# A Minibinder Against Maleylacetate Reductase

We start with a 92-residue minibinder that lays two helices against its target, maleylacetate reductase. Every structure and binding outcome here is a prediction, with no experimental measurement behind it.

Target sequence: MLQSFTFDSAIPRVVFGVVGLDVLAAETASLGVCAPLLVTTRRGAAKWTSFPDSSPFAIAGLYDGAEVHTPVNVTEDALRYARSVRADGFVSFGGGSSIGLGKALSLRTGLPHLAIPTTYSGSEMTSILGETSQGKKQTHRNRAILPATVLYDVSNTRDLPTPVSVMSGLNAIAHAVEAMYAQNGSPLISDIAERAISAMARAIPNIVETPSDLVARQDALYGAWLAGICLNAAGMGLHHKLCHELGGAFDLPHAELHAILLPHTLAYNQIAMAEAYGRLQAALGDPSPQHRLFEFARVDGIPRSLATLKMPREGIDSTVARVLSNPYWNPRPLEAAPLRDLIERAWNGAVPDSPM

Starting design: MAWPFTPKQAARKKAFAEGQLEEFERDVDEYEARLDDPDFTPEDRAEMTDYFGFAIDDLRIYLDMLAEIPGADELMERIRALIARILELMAR

A model of the two together, with the target as the first chain:
Amino acid sequence: MLQSFTFDSAIPRVVFGVVGLDVLAAETASLGVCAPLLVTTRRGAAKWTSFPDSSPFAIAGLYDGAEVHTPVNVTEDALRYARSVRADGFVSFGGGSSIGLGKALSLRTGLPHLAIPTTYSGSEMTSILGETSQGKKQTHRNRAILPATVLYDVSNTRDLPTPVSVMSGLNAIAHAVEAMYAQNGSPLISDIAERAISAMARAIPNIVETPSDLVARQDALYGAWLAGICLNAAGMGLHHKLCHELGGAFDLPHAELHAILLPHTLAYNQIAMAEAYGRLQAALGDPSPQHRLFEFARVDGIPRSLATLKMPREGIDSTVARVLSNPYWNPRPLEAAPLRDLIERAWNGAVPDSPM
Amino acid sequence: MAWPFTPKQAARKKAFAEGQLEEFERDVDEYEARLDDPDFTPEDRAEMTDYFGFAIDDLRIYLDMLAEIPGADELMERIRALIARILELMAR
């Protein structure tokens, strides 16, 4: 039986591997950018405080004020600085905060944006930008937000701490898993998602054993790239919606939430995944994908339960109520008792396949 | 003091805004054609309303950008016209 589907997405120009300043200079030049503003966080700025005398890559200036949630006042400050140094394009270096600032600046100026990701988040592959202004959230969904070019330099992830690498990798797996059963999915996205999960599944154990293993870092970054394509092309389900609800209601950290919840949200959806579950078994190399994902998170520095994150136990019932009152698509119908059981298991740090 | 745009920078910003306008115009045309279709569901209307909200927000950003650029008046009028058209369609 032939499947009917629509694929309507975009993928930027990608340069993948170990890249040097000469490649960076060539790629900015191909965008017509001679004097980019480099945007990053204070922590990311350390890599860019000096250049070799013969460097082929030059910047108009460096802005290290990128912040989470992309505050509009930070964007406006960066924009003023960009004008003062006559920047003609943007290079973002970092994760979601830095890439978000690059997207915000490009949206306002129409100048090209080249992204250099240092995490596995996949923000560089999406046409979505969330901003905050005086406590209000504003979302932009526009193909022009997508970076024009993305440089995946494997060496930039070598020093990402092991627990952060694993949580970021699990977040990438979550994007791919939910894309495999998305309402607006496709055979193409399912194939990309399976490949993303397989690459990340190879990478995580090797990064835990040898954090500086560049082959493992290459696998992780490749998996993150493919997962980012999935994130942009397919709608997300229960996992991302629940992480959003819990993070917002209880001010819980994003990466930890994804790592804790993913095994449980997968277990909840298992009965509704049909052939996608078998593909997940193959990609993870395990008859119990949720158990495998739970074991990936067994790393010093990664919290194992919502209780460890200080989520109040009393919040479980109110979370169930909020999820059910805000209907959205999920492959398995959302029902109070199974949903409560899912959150209860995550709160206790229970093994996903164990009875509670 | 405001820093003047070079002719190359001004042309790039105008081309970018014009490309954005044309993409939004195509999408608005597609939704408008569907409004009288009996198969256009309440869910389709909700999707349209969300998209139109994003479009208006971005088009207003482009008006602010173009306000500093000489010779952009005609493009700005086209953008204002599309915003007015979107608002009219949302009211149907």
């Amino acid at each position: 039986m032939l499947q009917s589907f629509t694929f309507d997405s975009a993928i930027p120009r990608v340069v993948f591997g170990v890249v040097g300043l000469d490649v960076l200079a060539a790629e900015t030049a191909s965008l017509g950018v001679c004097a980019p503003l480099l945007v990053t966080t204070r922590r990311g700025a350390a890599k860019w405080t000096s250049f070799p005398d013969s460097s082929p890559f030059a910047i108009a200036g460096l802005y290290d004020g990128a912040e989470v949630h992309t505050p509009v006042n930070v964007t406006e400050d960066a924009l003023r600085y960009a004008r003062s140094v006559r920047a003609d394009g943007f290079v973002s270096f970092g994760g979601g905060s830095s890439i978000g600032l690059g997207k915000a600046l490009s949206l306002r100026t129409g100048l090209p944006h080249l992204a250099i990701p240092t995490t596995y988040s996949g923000s560089e592959m999406t046409s979505i930008l969330g901003e905050t202004s005086q406590g209000k959230k504003q979302t932009h969904r526009n193909r022009a937000i997508l970076p024009a070019t993305v440089l995946y330099d494997v060496s930039n992830t070598r020093d990402l701490p092991t627990p952060v690498s694993v949580m970021s990798g699990l977040n990438a797996i979550a994007h791919a898993v939910e894309a495999m059963y998305a309402q607006n999915g496709s055979p193409l996205i399912s194939d990309i998602a399976e490949r993303a999960i397989s690459a990340m599944a190879r990478a995580i154990p090797n990064i835990v054993e040898t954090p500086s293993d560049l082959v493992a870092r290459q696998d992780a970054l490749y998996g993150a790239w493919l997962a980012g394509i999935c994130l942009n092309a397919a709608g997300m389900g229960l996992h991302h919606k629940l992480c959003h609800e819990l993070g917002g209601a209880f001010d819980l950290p994003h990466a930890e939430l994804h790592a804790i919840l993913l095994p449980h949200t997968l277990a909840y959806n298992q009965i509704a995944m049909a052939e996608a579950y078998g593909r997940l078994q193959a990609a993870l190399g395990d008859p119990s994908p949720q158990h495998r994902l739970f074991e990936f998170a067994r790393v010093d520095g990664i919290p194992r339960s919502l209780a460890t994150l200080k989520m109040p136990r009393e919040g479980i019932d109110s979370t169930v109520a909020r999820v059910l009152s805000n209907p959205y698509w999920n492959p398995r119908p959302l029902e109070a008792a199974p949903l409560r059981d899912l959150i209860e298991r995550a709160w206790n740090g229970a093994v996903p396949d164990s009875p509670m | 003091m405001a820093w003047p745009f070079t002719p190359k920078q001004a042309a790039r910003k105008k081309a970018f805004a014009e490309g954005q306008l044309e993409e939004f115009e195509r999408d608005v045309d597609e939704y408008e054609a569907r409004l009288d279709d009996p198969d256009f569901t309440p869910e389709d209307r909700a999707e349209m309303t969300d998209y139109f909200g994003f479009a208006i927000d971005d088009l207003r950003i482009y008006l602010d950008m173009l306000a500093e650029i000489p010779g952009a008046d005609e493009l700005m009028e086209r953008i204002r016209a599309l915003i007015a058209r979107i608002l009219e369609l949302m009211a149907r």

On the binder's first helix, Arg12 and Lys13 hydrogen-bond to the target's backbone at Leu31 and Thr109, respectively. Binder Phe16 rests on target Gly110 and Ala144, and binder Gln20 hydrogen-bonds to target Asn142. The second helix sets Phe54, Asp58, Ile61, Tyr62 and Met65 against two target segments, Leu107 to Thr109 and Thr139 to Asn142. Farther along, binder Glu68 forms a salt bridge with target Arg83.

## The second helix and the target's helical patch

Our first variant is I61Q, on the second helix, and predicted affinity falls. Ile61 lies against target Leu107 and Arg108, whereas with glutamine the model cannot place the binder reliably. A polar amide is probably a poor partner for the hydrocarbon parts of those side chains.

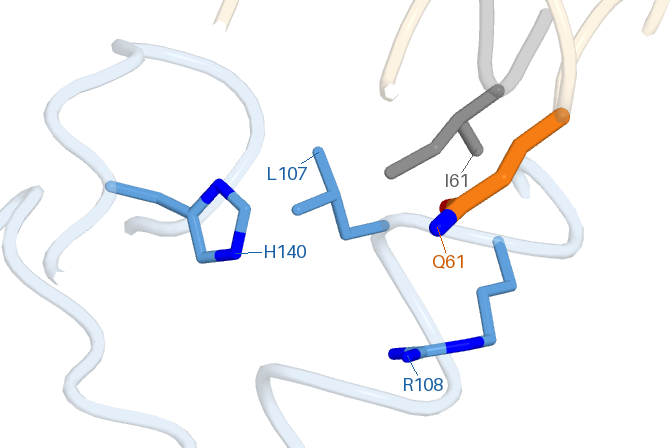
I61Q beside target Leu107, Arg108 and His140, with the old side chain gray, the new one orange and target residues blue. The close-ups each come from a single predicted structure, whose polar contacts are dashed; the text follows the consensus of the predictions, so the two can differ.

Next we pair I61L with M65F, one turn along the helix, and the result is a large predicted gain. Leu61 keeps isoleucine's partners, while Phe65 spreads across target Arg108, Thr109 and Gly110, where methionine meets only Thr109. Binder Lys13 also gains contact with target Leu111, and binder Asp58 with target Leu107. The pair seems to fit the patch more closely, though this variant cannot divide the credit. Both replacements go forward in the current lead.

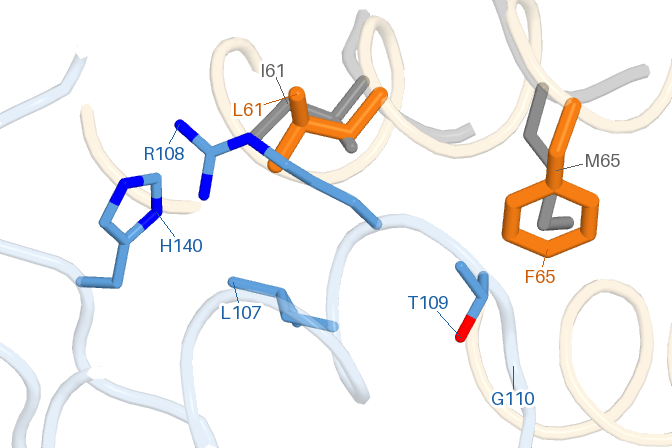
I61L and M65F with target Leu107, Arg108, Thr109, Gly110 and His140.

Combining R12K on the first helix with L61I is expected to give a much weaker binder. In the current lead, Arg12 bonds to the backbone of target Leu31 and leans on target Pro112. Lysine keeps the charge but has less reach and fewer hydrogen-bond donors, while isoleucine alters the shape facing target Leu107 and Arg108. No dependable complex emerges, and either replacement could be responsible.

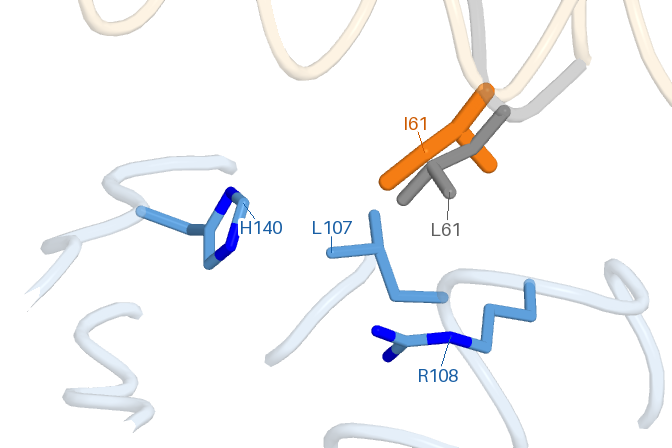
L61I near target Leu107, Arg108 and His140.

## The flanks of the interface

With P4N in the binder's opening loop and E68D on its second helix, predicted affinity falls sharply. Pro4 normally touches target Arg86, and Glu68 pairs with target Arg83. Asparagine may loosen the loop, and aspartate may be too short for the salt bridge, but the variant's placement is too uncertain to check either idea.

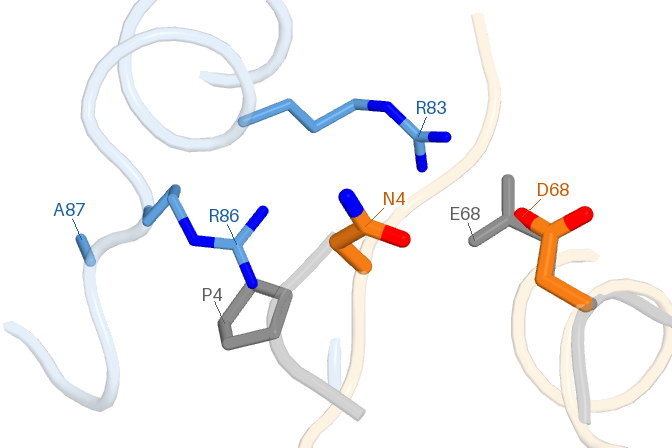
P4N and E68D, overlaid on the earlier design's pose, with target Arg83, Arg86 and Ala87.

F54M with E68R, both on the second helix, makes the design far less likely to bind, by the model. The current lead's Phe54 sits against target Thr139 and Arg141. Methionine trades that ring for a flexible chain, and arginine puts a positive charge opposite target Arg83. Lost packing and repulsion are both plausible, with no trustworthy pose to tell them apart.

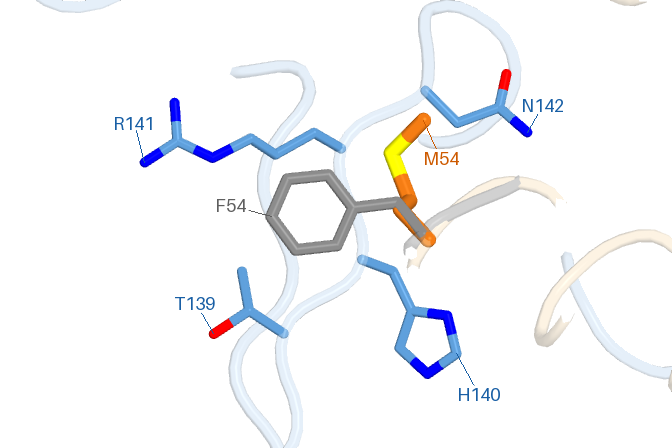
F54M, overlaid on the earlier design's pose, with target Thr139, His140, Arg141 and Asn142.

At the same positions, F54W with E68Q brings a large predicted loss. Again the binder finds no convincing placement. Tryptophan is aromatic but may be too bulky beside target Thr139 and Arg141, and neutral glutamine cannot form a salt bridge with target Arg83. These three variants all disturb Glu68, which suggests it matters, but each carries a second replacement.

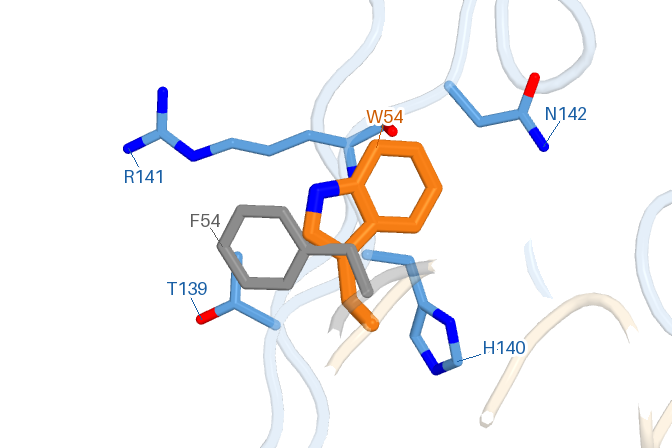
F54W, superimposed on the earlier design's pose, beside target Thr139 through Asn142.

## The middle of the second helix

Now we take L61I alone, and predicted affinity drops steeply. Leucine's contacts with target Leu107 and Arg108 give way to an uncertain pose. The two residues are isomers, so shape is the likely cause: isoleucine branches closer to the backbone and favors helices less. Leu61 therefore matters alongside Phe65, and the earlier loss with R12K need not involve the lysine at all.

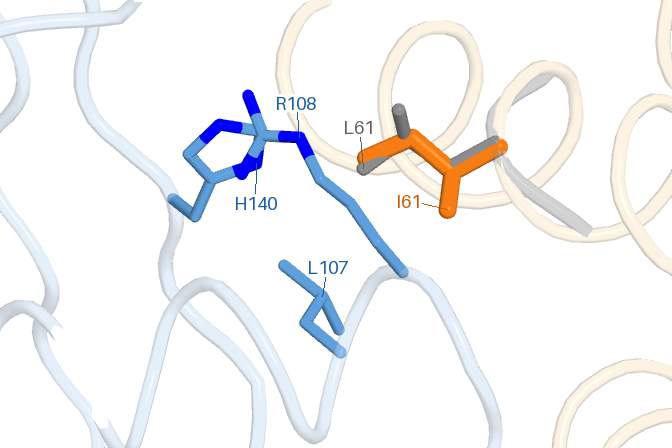
L61I, overlaid on the earlier design's pose, with target Leu107, Arg108 and His140.

One turn away, D58H is expected to be a much stronger binder. Asp58 touches target Leu107 and hydrogen-bonds to target His140 and Asn142. Histidine gives up those bonds to lie against target Leu107 and Arg108, and the whole binder shifts. Its Phe16 now reaches target Leu107, and its Glu23 meets target Asn142 and bonds to the backbone of target Arg143. Meanwhile, binder Trp3 leaves target Leu79, Ala82 and Thr109.

A compact ring may suit this surface by letting the first helix engage more fully. His58 joins Leu61 and Phe65 in the current lead.

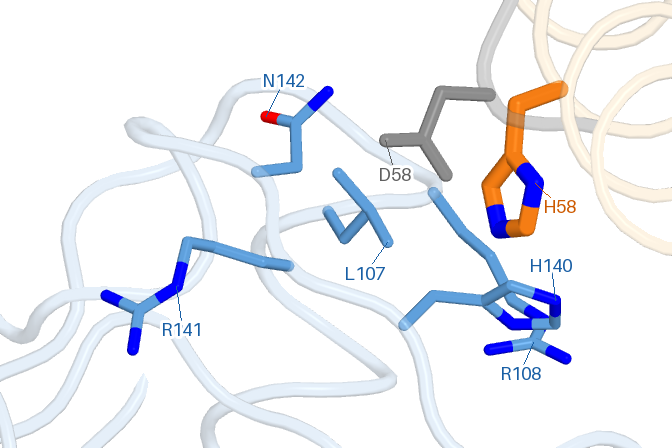
D58H among target Leu107, Arg108, His140, Arg141 and Asn142.

## The opening loop and the two helical faces

M1R with W3Y, in the opening loop, leaves predicted affinity about the same. Neither methionine nor arginine at position 1 holds on to the target. Trp3 touches target Arg86 and Tyr3 does not, so that contact appears dispensable. We keep the current lead.

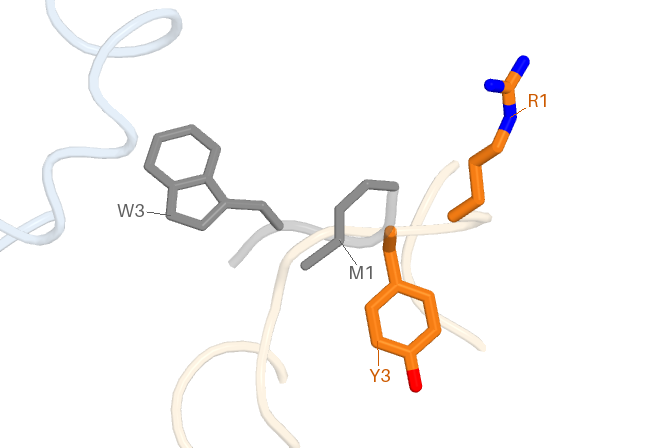
M1R and W3Y, with the old binder overlaid on the new pose and no target residue close enough to draw.

On the second helix, L61A produces no appreciable predicted change. In the shifted pose, Leu61 touches only target Arg108, and alanine does too. Contacts from binder Arg12 to target Pro112 and from binder Glu23 to target Asn142 disappear without evident cost. Bulk at position 61 seems unnecessary in this pose, though the current lead retains leucine.

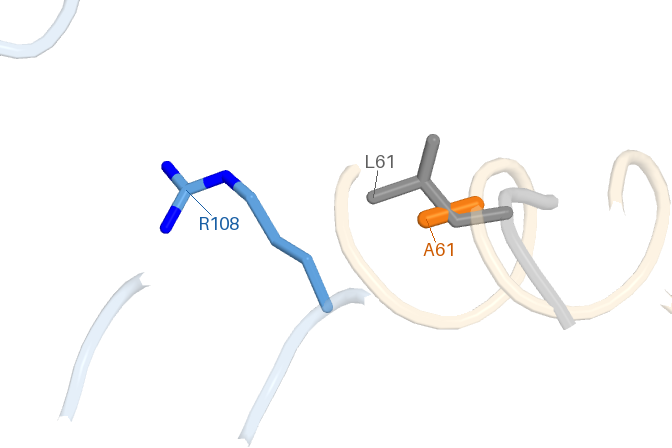
L61A beside target Arg108.

F24Y, on the first helix, is expected to reduce affinity greatly. Both phenylalanine and tyrosine merely graze target Asn142, so the contacts do not explain why one added hydroxyl costs so much.

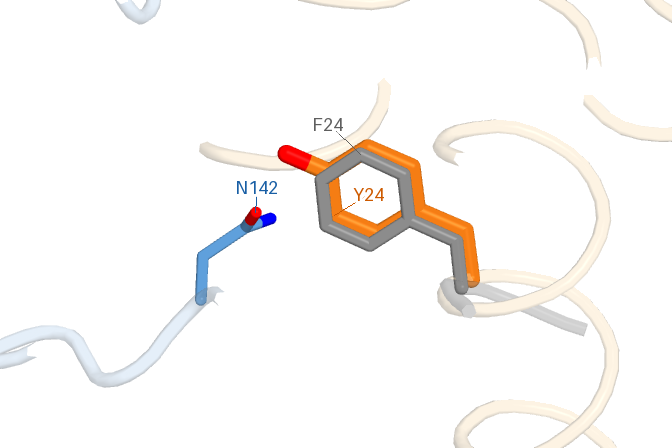
F24Y beside target Asn142.

With M1E, the design is about as likely to bind as before, by the model. Where methionine has no lasting contact, glutamate brushes target Arg83, and binder Trp3 picks up target Ala82 and Leu111. These loop contacts apparently add little, and the replacement is not kept.

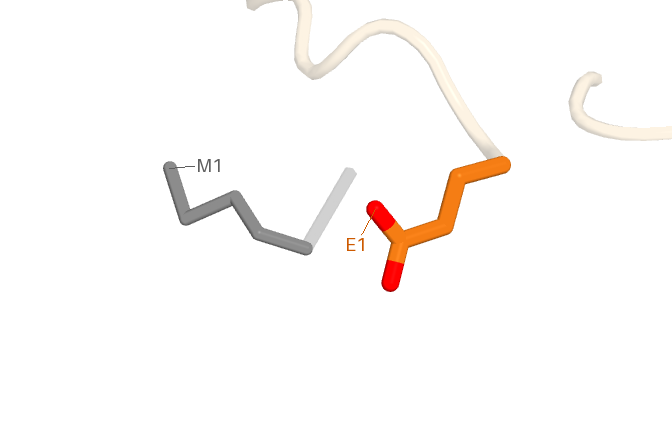
M1E, with the old binder overlaid on the new pose and no target residue near enough to show.

Together, D50T and A55L on the second helix give a large predicted loss. Asp50 rests against target Gln138 and hydrogen-bonds to target His140, whereas threonine only skims target Lys136 and Gln138. Binder Glu23 also loses its hold on target Asn142 and Arg143. The missing bonds may explain the result, but Leu55 could act indirectly, even though neither it nor Ala55 consistently meets the target.

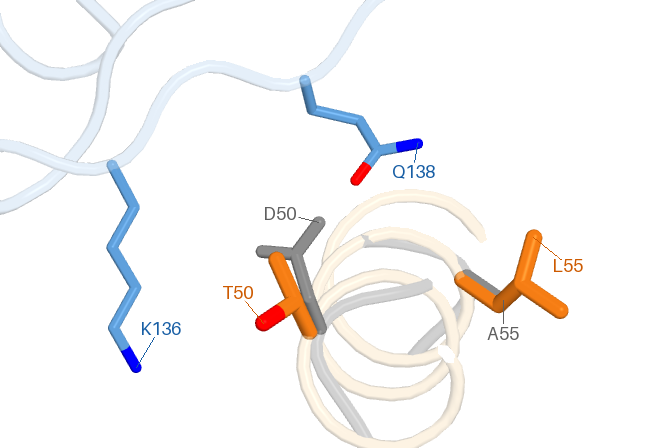
D50T and A55L with target Lys136 and Gln138, the old binder overlaid on the new pose.

When we try H58R, predicted affinity falls a long way. Histidine's seat on target Leu107 and Arg108 is replaced by no reliable arrangement at all. A long, positive side chain may crowd this site or repel target Arg108.

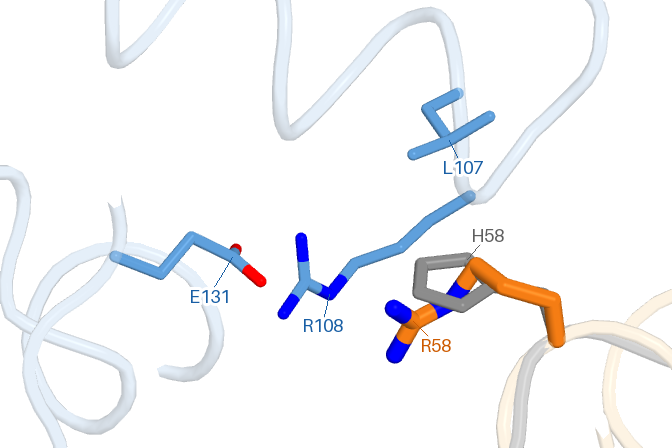
H58R with target Leu107, Arg108 and Glu131.

In the opening loop, A2G with W3Y is expected to leave affinity essentially unchanged. Position 2 has no persistent target partner as alanine or glycine, and this time Tyr3 preserves tryptophan's contact with target Arg86. Keeping or losing that contact thus seems to matter little. Neither replacement is carried forward.

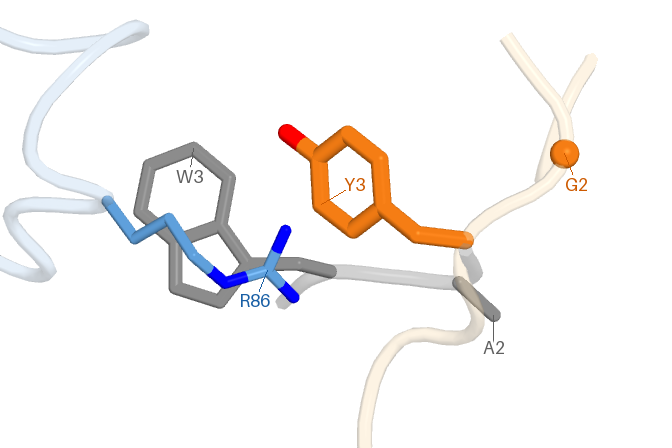
A2G and W3Y with target Arg86, the old binder overlaid on the new pose.

F24Y on the first helix with Y51H on the second is expected to make a far weaker binder. Tyr24 now hydrogen-bonds to target Asn142, which phenylalanine only brushes, and binder Gln9 gains a bond to target Asp88. His51 loses tyrosine's faint contact with target His140. Since F24Y is costly alone, it may account for this loss too, and the new hydrogen bonds do not rescue the design.

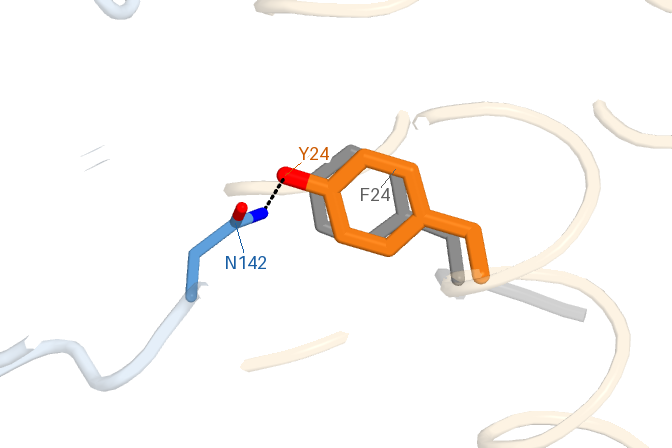
F24Y next to target Asn142.

## The interface as a whole

The best design overall carries D58H, I61L and M65F. Its interface is modelled with confidence, and it is expected to be a much stronger binder than the starting design.

Final sequence: MAWPFTPKQAARKKAFAEGQLEEFERDVDEYEARLDDPDFTPEDRAEMTDYFGFAIDHLRLYLDFLAEIPGADELMERIRALIARILELMAR

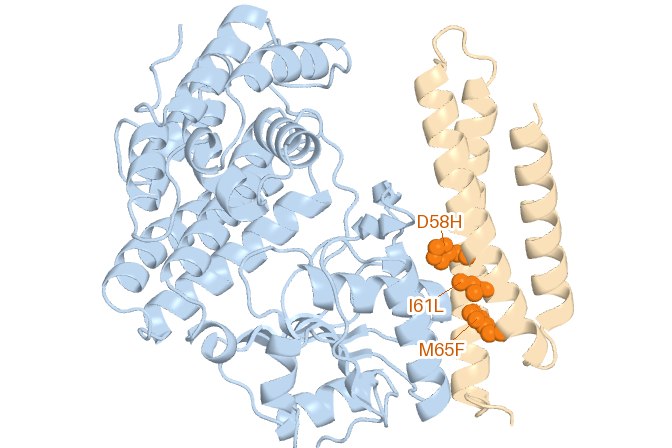
The final complex, with the target pale blue, the binder pale orange and the side chains changed by D58H, I61L and M65F as orange spheres.

So what does this target want? The predictions favor close packing over target Leu107 to Gly110. On the binder, that means a compact histidine ring at 58, leucine at 61, with alanine tolerated once His58 is present, and phenylalanine at 65, whose separate contribution is untested. Binder Phe16 and Phe54 add aromatic packing on target Leu107.

Around that center, the favored design keeps hydrogen bonds from binder Arg12, Lys13, Glu23 and Tyr62 to the target's backbone, from binder Gln20 to target Asn142, and from binder Asp50 to target His140. The replacements tried at the binder's first three positions make little difference.

The predictions argue against arginine at 58, glutamine or isoleucine at 61, and tyrosine at 24. They also favor leaving binder Asp50, Phe54 and Glu68 alone, although that evidence comes only from paired replacements.